How does a small protein grip a surface crowded with charges? On this target, a DUF6306 domain-containing protein from Alphaproteobacteria, the site spans helices and neighbouring loops, mixing acidic and basic side chains with nonpolar patches and exposed backbone. A binder must make up for the water it displaces from the polar groups while fitting the shapes between them.

Target sequence: MSKGAFSVTPSDDRTNHSEPGLSAQNELIDDLNILLEAERAGTRVAISSAKDTASADLKKFLASLKHDEAHWCDMLTRNIEKVNGTPSLRCGDFYDKAMAIDDILERLDFLNRGQAWVVRKLDDLIARVENTELRSDLQLMHDNHRASIAETTRILQAAK

Starting binder, a 92-residue helical miniprotein: GEDARTAREAYKALEEHREFIEALIDDDDDDDDDDDDDDDSIRYQMRRARKRLREFLAAIPRMVARDPSVAPPFAPVRELAERILRAVDRYL

Structure prediction before any mutation:
Amino acid sequence: MSKGAFSVTPSDDRTNHSEPGLSAQNELIDDLNILLEAERAGTRVAISSAKDTASADLKKFLASLKHDEAHWCDMLTRNIEKVNGTPSLRCGDFYDKAMAIDDILERLDFLNRGQAWVVRKLDDLIARVENTELRSDLQLMHDNHRASIAETTRILQAAK
Amino acid sequence: GEDARTAREAYKALEEHREFIEALIDDDDDDDDDDDDDDDSIRYQMRRARKRLREFLAAIPRMVARDPSVAPPFAPVRELAERILRAVDRYL
Repeated sequence: MSKGAFSVTPSDDRTNHSEPGLSAQNELIDDLNILLEAERAGTRVAISSAKDTASADLKKFLASLKHDEAHWCDMLTRNIEKVNGTPSLRCGDFYDKAMAIDDILERLDFLNRGQAWVVRKLDDLIARVENTELRSDLQLMHDNHRASIAETTRILQAAK
Repeated sequence: GEDARTAREAYKALEEHREFIEALIDDDDDDDDDDDDDDDSIRYQMRRARKRLREFLAAIPRMVARDPSVAPPFAPVRELAERILRAVDRYL
């Protein structure tokens, strides 16, 4: 995964070693940005994939997925800013990899594997976050992603 | 050099962001459905992008003042950031 921070210069490091809380906060910001980049890529995949199918049902599912992914982009952006982080501008290379798959069902399977990665990242992050509001937001994102994975799996199995 | 590598990385990040921003703008124009939570979310993303791009653009003159050799590799980066900002401002 690409790094989440948008770099203009080498960071003017303010000597992280002098503030233990700042080191943990930097790790949190990095983790939230990695998730943000993944969600932006998922949003783009959903938008583009809806244009690649004639199936009204699949268009509707992809529109719902786009809506959800954009919502999580907002949540992540707000939480990064609350801890004085800089939200990444990147999407990473997941979009290009997903869109290189021409078959729509194969592409959905690839997307589902990416969403499984997000769930694992969220599990790890939730275990370490102390802020109750952020942990609750991350839990909702986690539960939504598990539901989306299950729905995508059902779609893929029905198309066999 | 280091400046060219850093500028290339910044350019790639901005280009990825441009593609995301333009995908949101294009999708919003095509979708005229009912109540649209996506519209609030998209506007929020555009306002945050505007803030980030303004901060990025303000940082470039400071970089150049400290080390003028960064100016040539960052010229295309600045131009791309300005283009994205105009698209965001037009949407908002």

All structures and binding effects described here are computed, and none has been measured. Each variant is made from, and compared with, the reference: the leading design at that point, initially the starting binder. Swaps are always in the binder.

## Variant 1: D31E

Q: What does lengthening a loop acid with D31E do?

A: Computed binding is essentially unchanged, and the swap is dropped. Neither aspartate nor glutamate keeps in contact with the target here, although binder Asp27 stops resting against target Lys66.

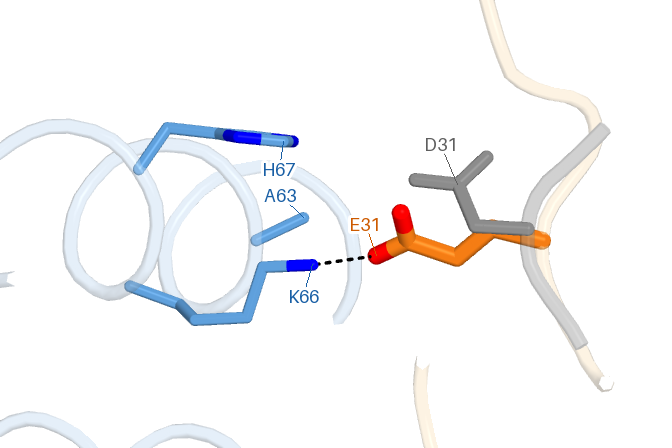
D31E near target Ala63, Lys66 and His67, with the old side chain gray, the new one orange and target residues blue. Dashes in these pictures mark polar contacts in a single prediction; only those that persist from model to model count as bonds in the text.

## Variant 2: E9Q, H17R, Q45M

Q: How do E9Q and H17R in helix 1 fare alongside Q45M in helix 2?

A: The variant is predicted to bind far worse and is discarded. In the reference, binder Glu9 has no lasting contact, His17 lies against target Leu89 and hydrogen-bonds to its backbone, and Gln45 hydrogen-bonds to target Asp74. The variant cannot be placed reliably, so its contacts are unknown and no single swap can be blamed.

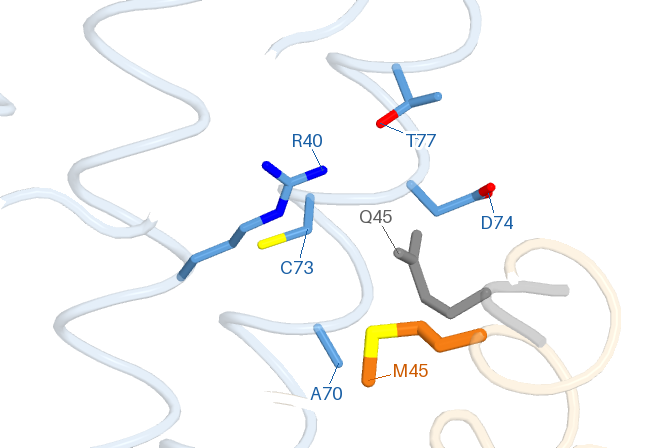
Q45M with target Arg40, Ala70, Cys73, Asp74 and Thr77.

## Variant 3: K12Y, Q45Y, R48K

Q: What follows from K12Y, Q45Y and R48K together?

A: Computed binding goes down sharply, so the reference stays. Binder Tyr12, like the lysine, only grazes target Arg90. Tyr45 trades the hydrogen bond to target Asp74 for one to Arg40 and leans on Cys73 and Asp74. Binder Arg48 lies against target Thr77 and forms a salt bridge with Glu81, whereas the shorter lysine only brushes Asp74 and Glu81. Hydrogen bonds from binder Glu16, His17 and Ser41 also disappear, suggesting a wider disturbance.

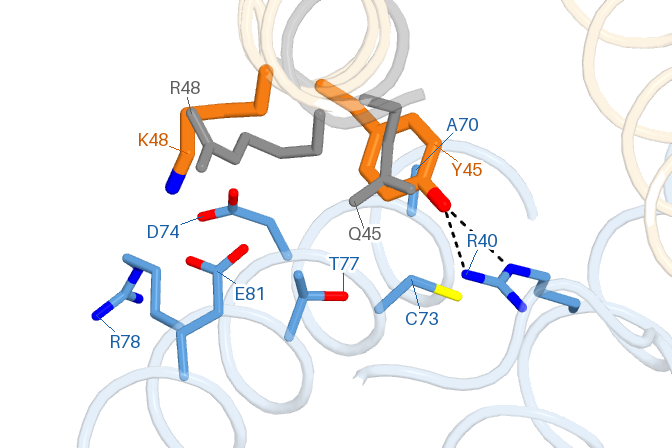
Q45Y and R48K with target Arg40, Cys73, Asp74, Thr77 and Glu81.

## Variant 4: T6N, A23L, S41H

Q: What is the effect of T6N, A23L and S41H?

A: Predicted binding holds level, and none is kept. Binder Leu23 settles against target Arg44 and Ile47, where alanine only skims Ile47. His41 retains the serine's hydrogen bond to target Asp74, adds one to His71 and touches Ala70. Position 6 loses its faint contact with target Val8, and binder Asp27 eases off Lys66. The added contacts bring no net gain.

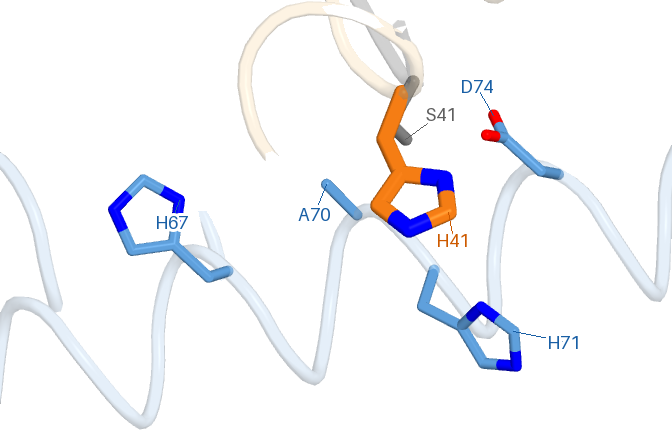
S41H with target His67, Ala70, His71 and Asp74.

## Variant 5: A13S, D31Y, D38S

Q: What happens with A13S, D31Y and D38S?

A: The variant is about even by the score and is set aside. Binder Ser13 sits against target Arg90 as alanine does, and Tyr31 just reaches target Ala63. Ser38 stays against target His67 but gives up the aspartate's salt bridge to Lys66, which therefore seems dispensable.

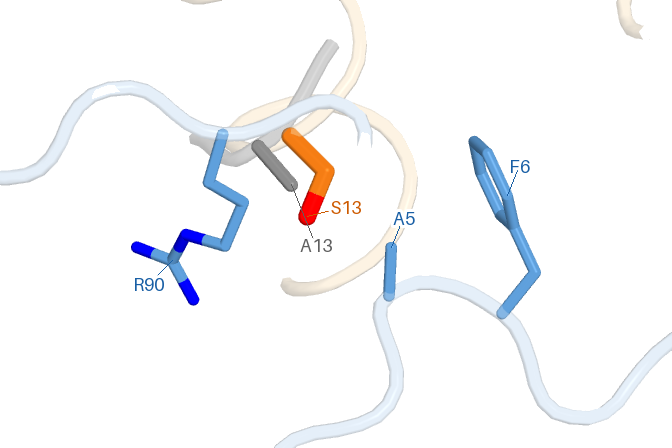
A13S with target Ala5, Phe6 and Arg90.

## Variant 6: E16M, A23V, R52K

Q: How does the binder respond to E16M, A23V and R52K?

A: Together they are expected to hurt badly and are rejected. In the reference, binder Glu16 pairs with target Arg90 and hydrogen-bonds to the backbone of Cys91 and Gly92, which methionine's side chain cannot reproduce. Binder Ala23 skims target Ile47, and Arg52 rests on Pro87 and Leu89. With no dependable model of the new complex, the cause remains open.

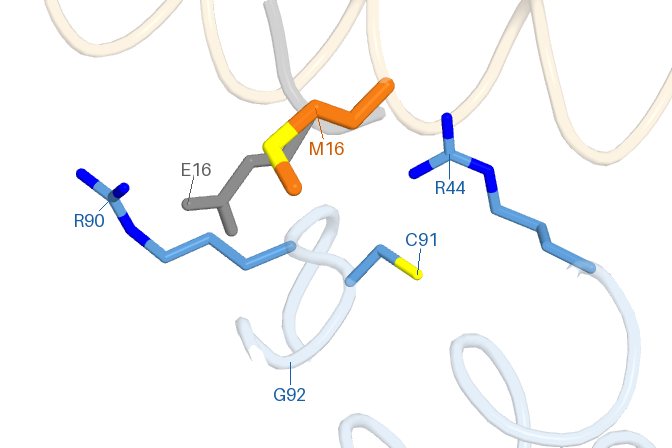
E16M with target Arg44, Arg90, Cys91 and Gly92.

## Variant 7: E16Y

Q: What does E16Y do alone?

A: It is predicted to bind much more weakly and is not retained. No convincing bound arrangement emerges. The likely reason is that a carboxylate can both attract target Arg90 and accept hydrogen bonds from the Cys91 and Gly92 backbone, while tyrosine, like methionine, is uncharged and differently shaped.

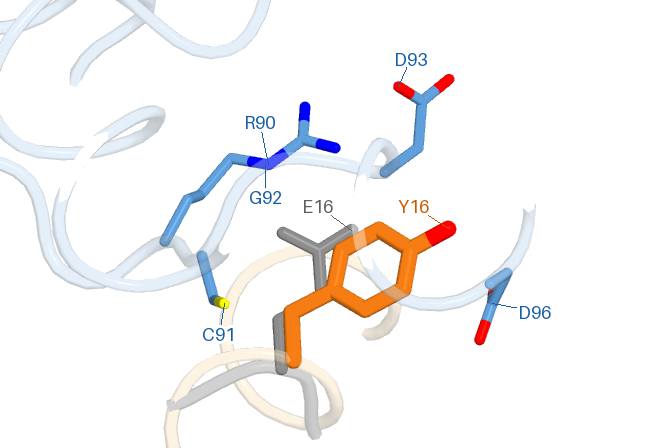
E16Y with target Arg90, Cys91, Gly92, Asp93 and Asp96.

## Variant 8: T6A

Q: Does trimming a side chain with T6A matter?

A: Computed binding hardly moves, and threonine stays. Alanine loses the light touch on target Val8, as asparagine does, so that contact probably contributes little.

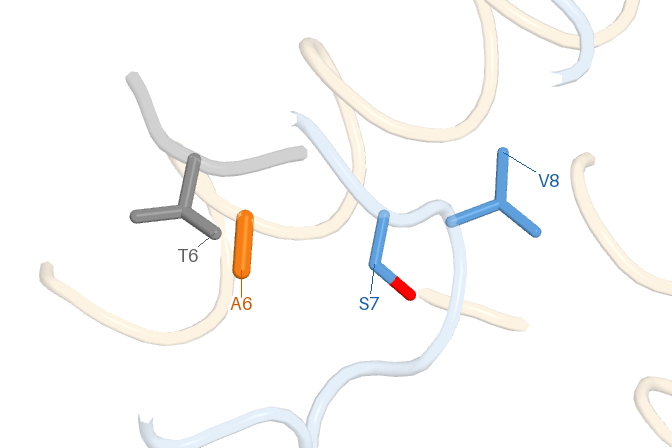
T6A with target Ser7 and Val8.

## Variant 9: D27F, D38Y, S41N

Q: What comes of D27F, D38Y and S41N?

A: Predicted binding is much the same, and the reference stands. Binder Phe27 lies against target Ile47 and Lys66, while Tyr38 covers Lys66, His67 and Ala70; both lose the aspartates' salt bridges to Lys66. Asn41 touches target Ala70 and Asp74 without the serine's hydrogen bond. Added surface contact may offset the lost polar pairings.

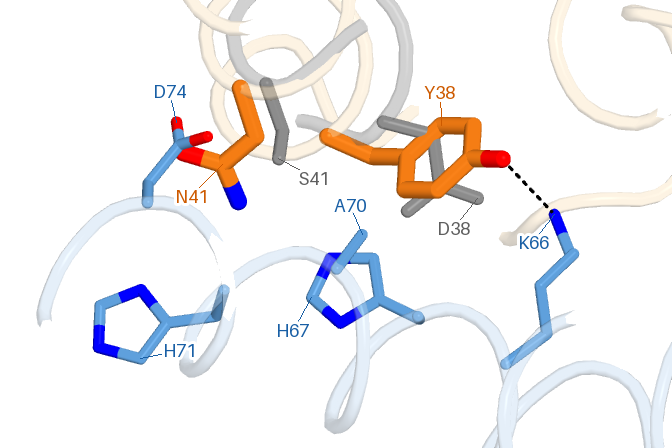
S41N and D38Y with target Lys66, His67, Ala70, His71 and Asp74.

## Variant 10: S41L

Q: What happens when S41L puts a nonpolar side chain here?

A: Computed binding goes up, and this variant becomes the reference. Serine's hydrogen bond to target Asp74 gives way to leucine nestled against His67, Ala70, His71 and Asp74. Elsewhere, binder His17 gains a main-chain hydrogen bond with target Leu89, and binder Tyr44 leaves Arg78. Burying nonpolar surface plausibly explains the gain, since the more polar histidine and asparagine reach this patch without a net benefit, though both come with other swaps.

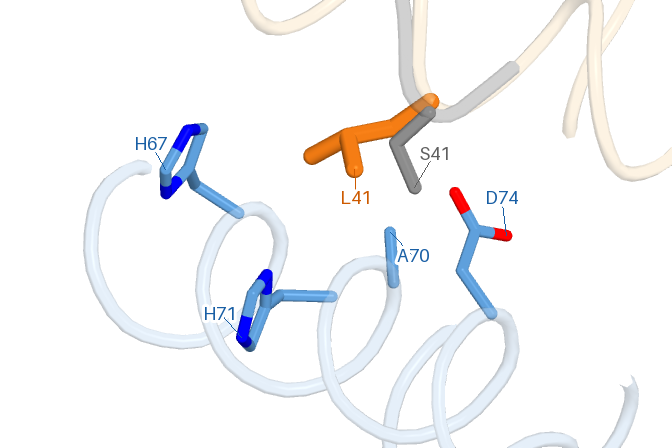
S41L with target His67, Ala70, His71 and Asp74.

## Variant 11: F20D

Q: How does exchanging a ring for an acid, F20D, turn out?

A: It is far inferior by the score and is abandoned. Binder Phe20 fits among target Arg40, Thr43, Arg44 and Cys91, but the variant has no trustworthy placement. Although arginines might seem to invite an acid, this spot probably needs a broad nonpolar face against the hydrocarbon parts of their side chains.

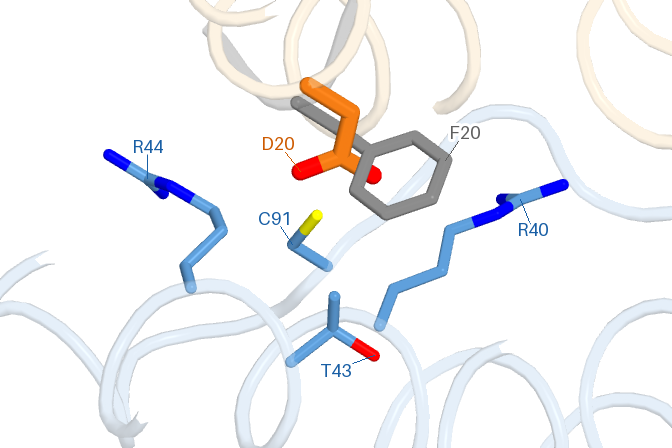
F20D laid onto the reference's pose, with target Arg40, Thr43, Arg44 and Cys91.

## Variant 12: D3A

Q: What does removing a charge with D3A change?

A: The prediction shows no real difference in binding, and the swap is left behind. Neither residue engages the target from this spot at the start of helix 1.

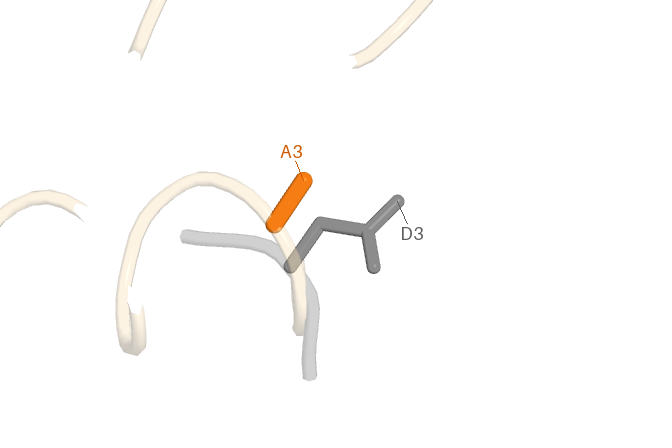
D3A, with no target residue close enough to be drawn.

## Variant 13: E19D, D38E, Q45L

Q: What is the result of E19D, D38E and Q45L?

A: The variant is predicted to bind more tightly, and all three swaps join Leu41 in the new reference. Binder Asp19 preserves the salt bridge to target Arg44. Glu38 only brushes target His67, losing the aspartate's hydrogen bond. Leu45 exchanges glutamine's hydrogen bonds to target Asp74 and Thr77 for close contact with Ala70, Cys73 and Asp74.

Meanwhile, binder Arg48 gains a salt bridge to target Asp74, binder Leu14 meets Leu89, and binder Tyr44 withdraws from Asp74 and Thr77. Leu45 may extend the nonpolar patch beside Leu41, but no swap is isolated. The methionine and tyrosine variants at position 45 caution against assuming that any hydrophobic residue would serve.

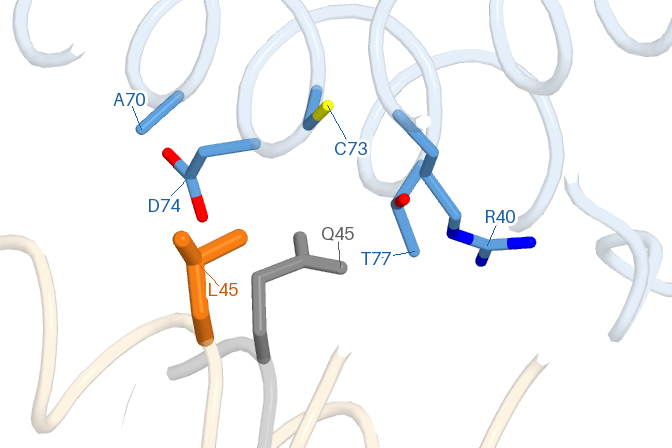
Q45L with target Arg40, Ala70, Cys73, Asp74 and Thr77.

## Variant 14: I42W

Q: What does the larger side chain of I42W bring?

A: Computed binding goes down steeply, so isoleucine remains. Binder Ile42 only grazes target Lys66, and the variant yields no reliable complex. That slight contact does not explain the drop; tryptophan may crowd the interface or the binder's own helices.

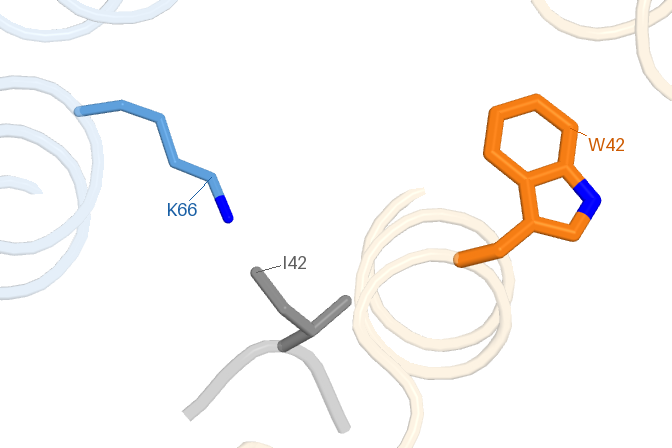
I42W laid onto the reference's pose, with target Lys66.

## Variant 15: A10L, K12E, Y44R

Q: How do A10L, K12E and Y44R compare with the reference?

A: Predicted binding is comparable, and they are not adopted. Binder position 10 stays clear of the target, and Glu12 newly skims target Arg90. Binder Arg44 forms a salt bridge with target Asp74, which tyrosine only brushes. Binder Leu41 moves against Asp74 while Arg48 loosens its contact there, so the arginines may be competing for one partner.

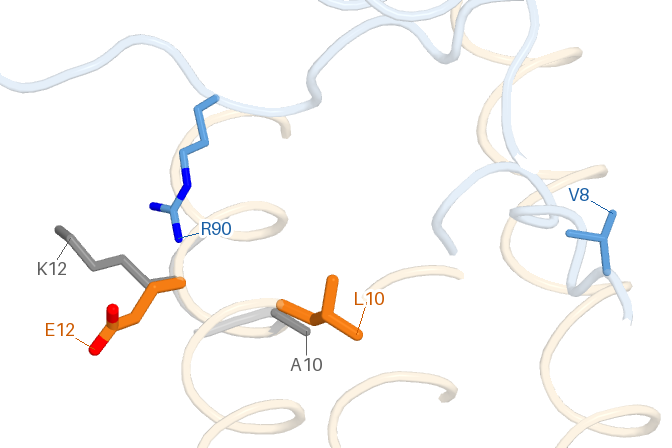
A10L and K12E with target Val8 and Arg90.

## What the target wants

The best design overall is variant 13, carrying E19D, D38E, S41L and Q45L. It is predicted to bind far better than the start, with a confidently modelled interface.

Final binder: GEDARTAREAYKALEEHRDFIEALIDDDDDDDDDDDDEDDLIRYLMRRARKRLREFLAAIPRMVARDPSVAPPFAPVRELAERILRAVDRYL

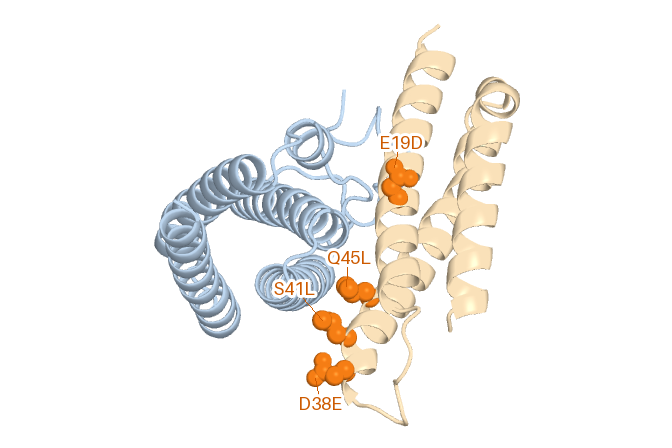
The whole final complex, with the target pale blue, the binder pale orange and side chains that differ from the start as orange spheres.

On binder helix 1, the predictions favor glutamate at 16 against the target's Arg90 to Gly92 loop, and phenylalanine at 20 among Arg40, Thr43, Arg44 and Cys91. Binder His17 holds the backbone of target Leu89, and either acid at 19 pairs with target Arg44.

On helix 2, they favor leucine at 41 and, less certainly, at 45, covering the area around target Ala70. Binder Arg48 bridges target Asp74 and Glu81, and Arg52 lies along Thr86, Pro87 and Leu89, though neither is tested alone.

Binder positions 3, 6 and 31 appear tolerant, and salt bridges to target Lys66 seem optional. The predictions argue against an uncharged replacement for Glu16, an acid in place of Phe20, tryptophan at 42, and judging a swap simply by the contacts it adds.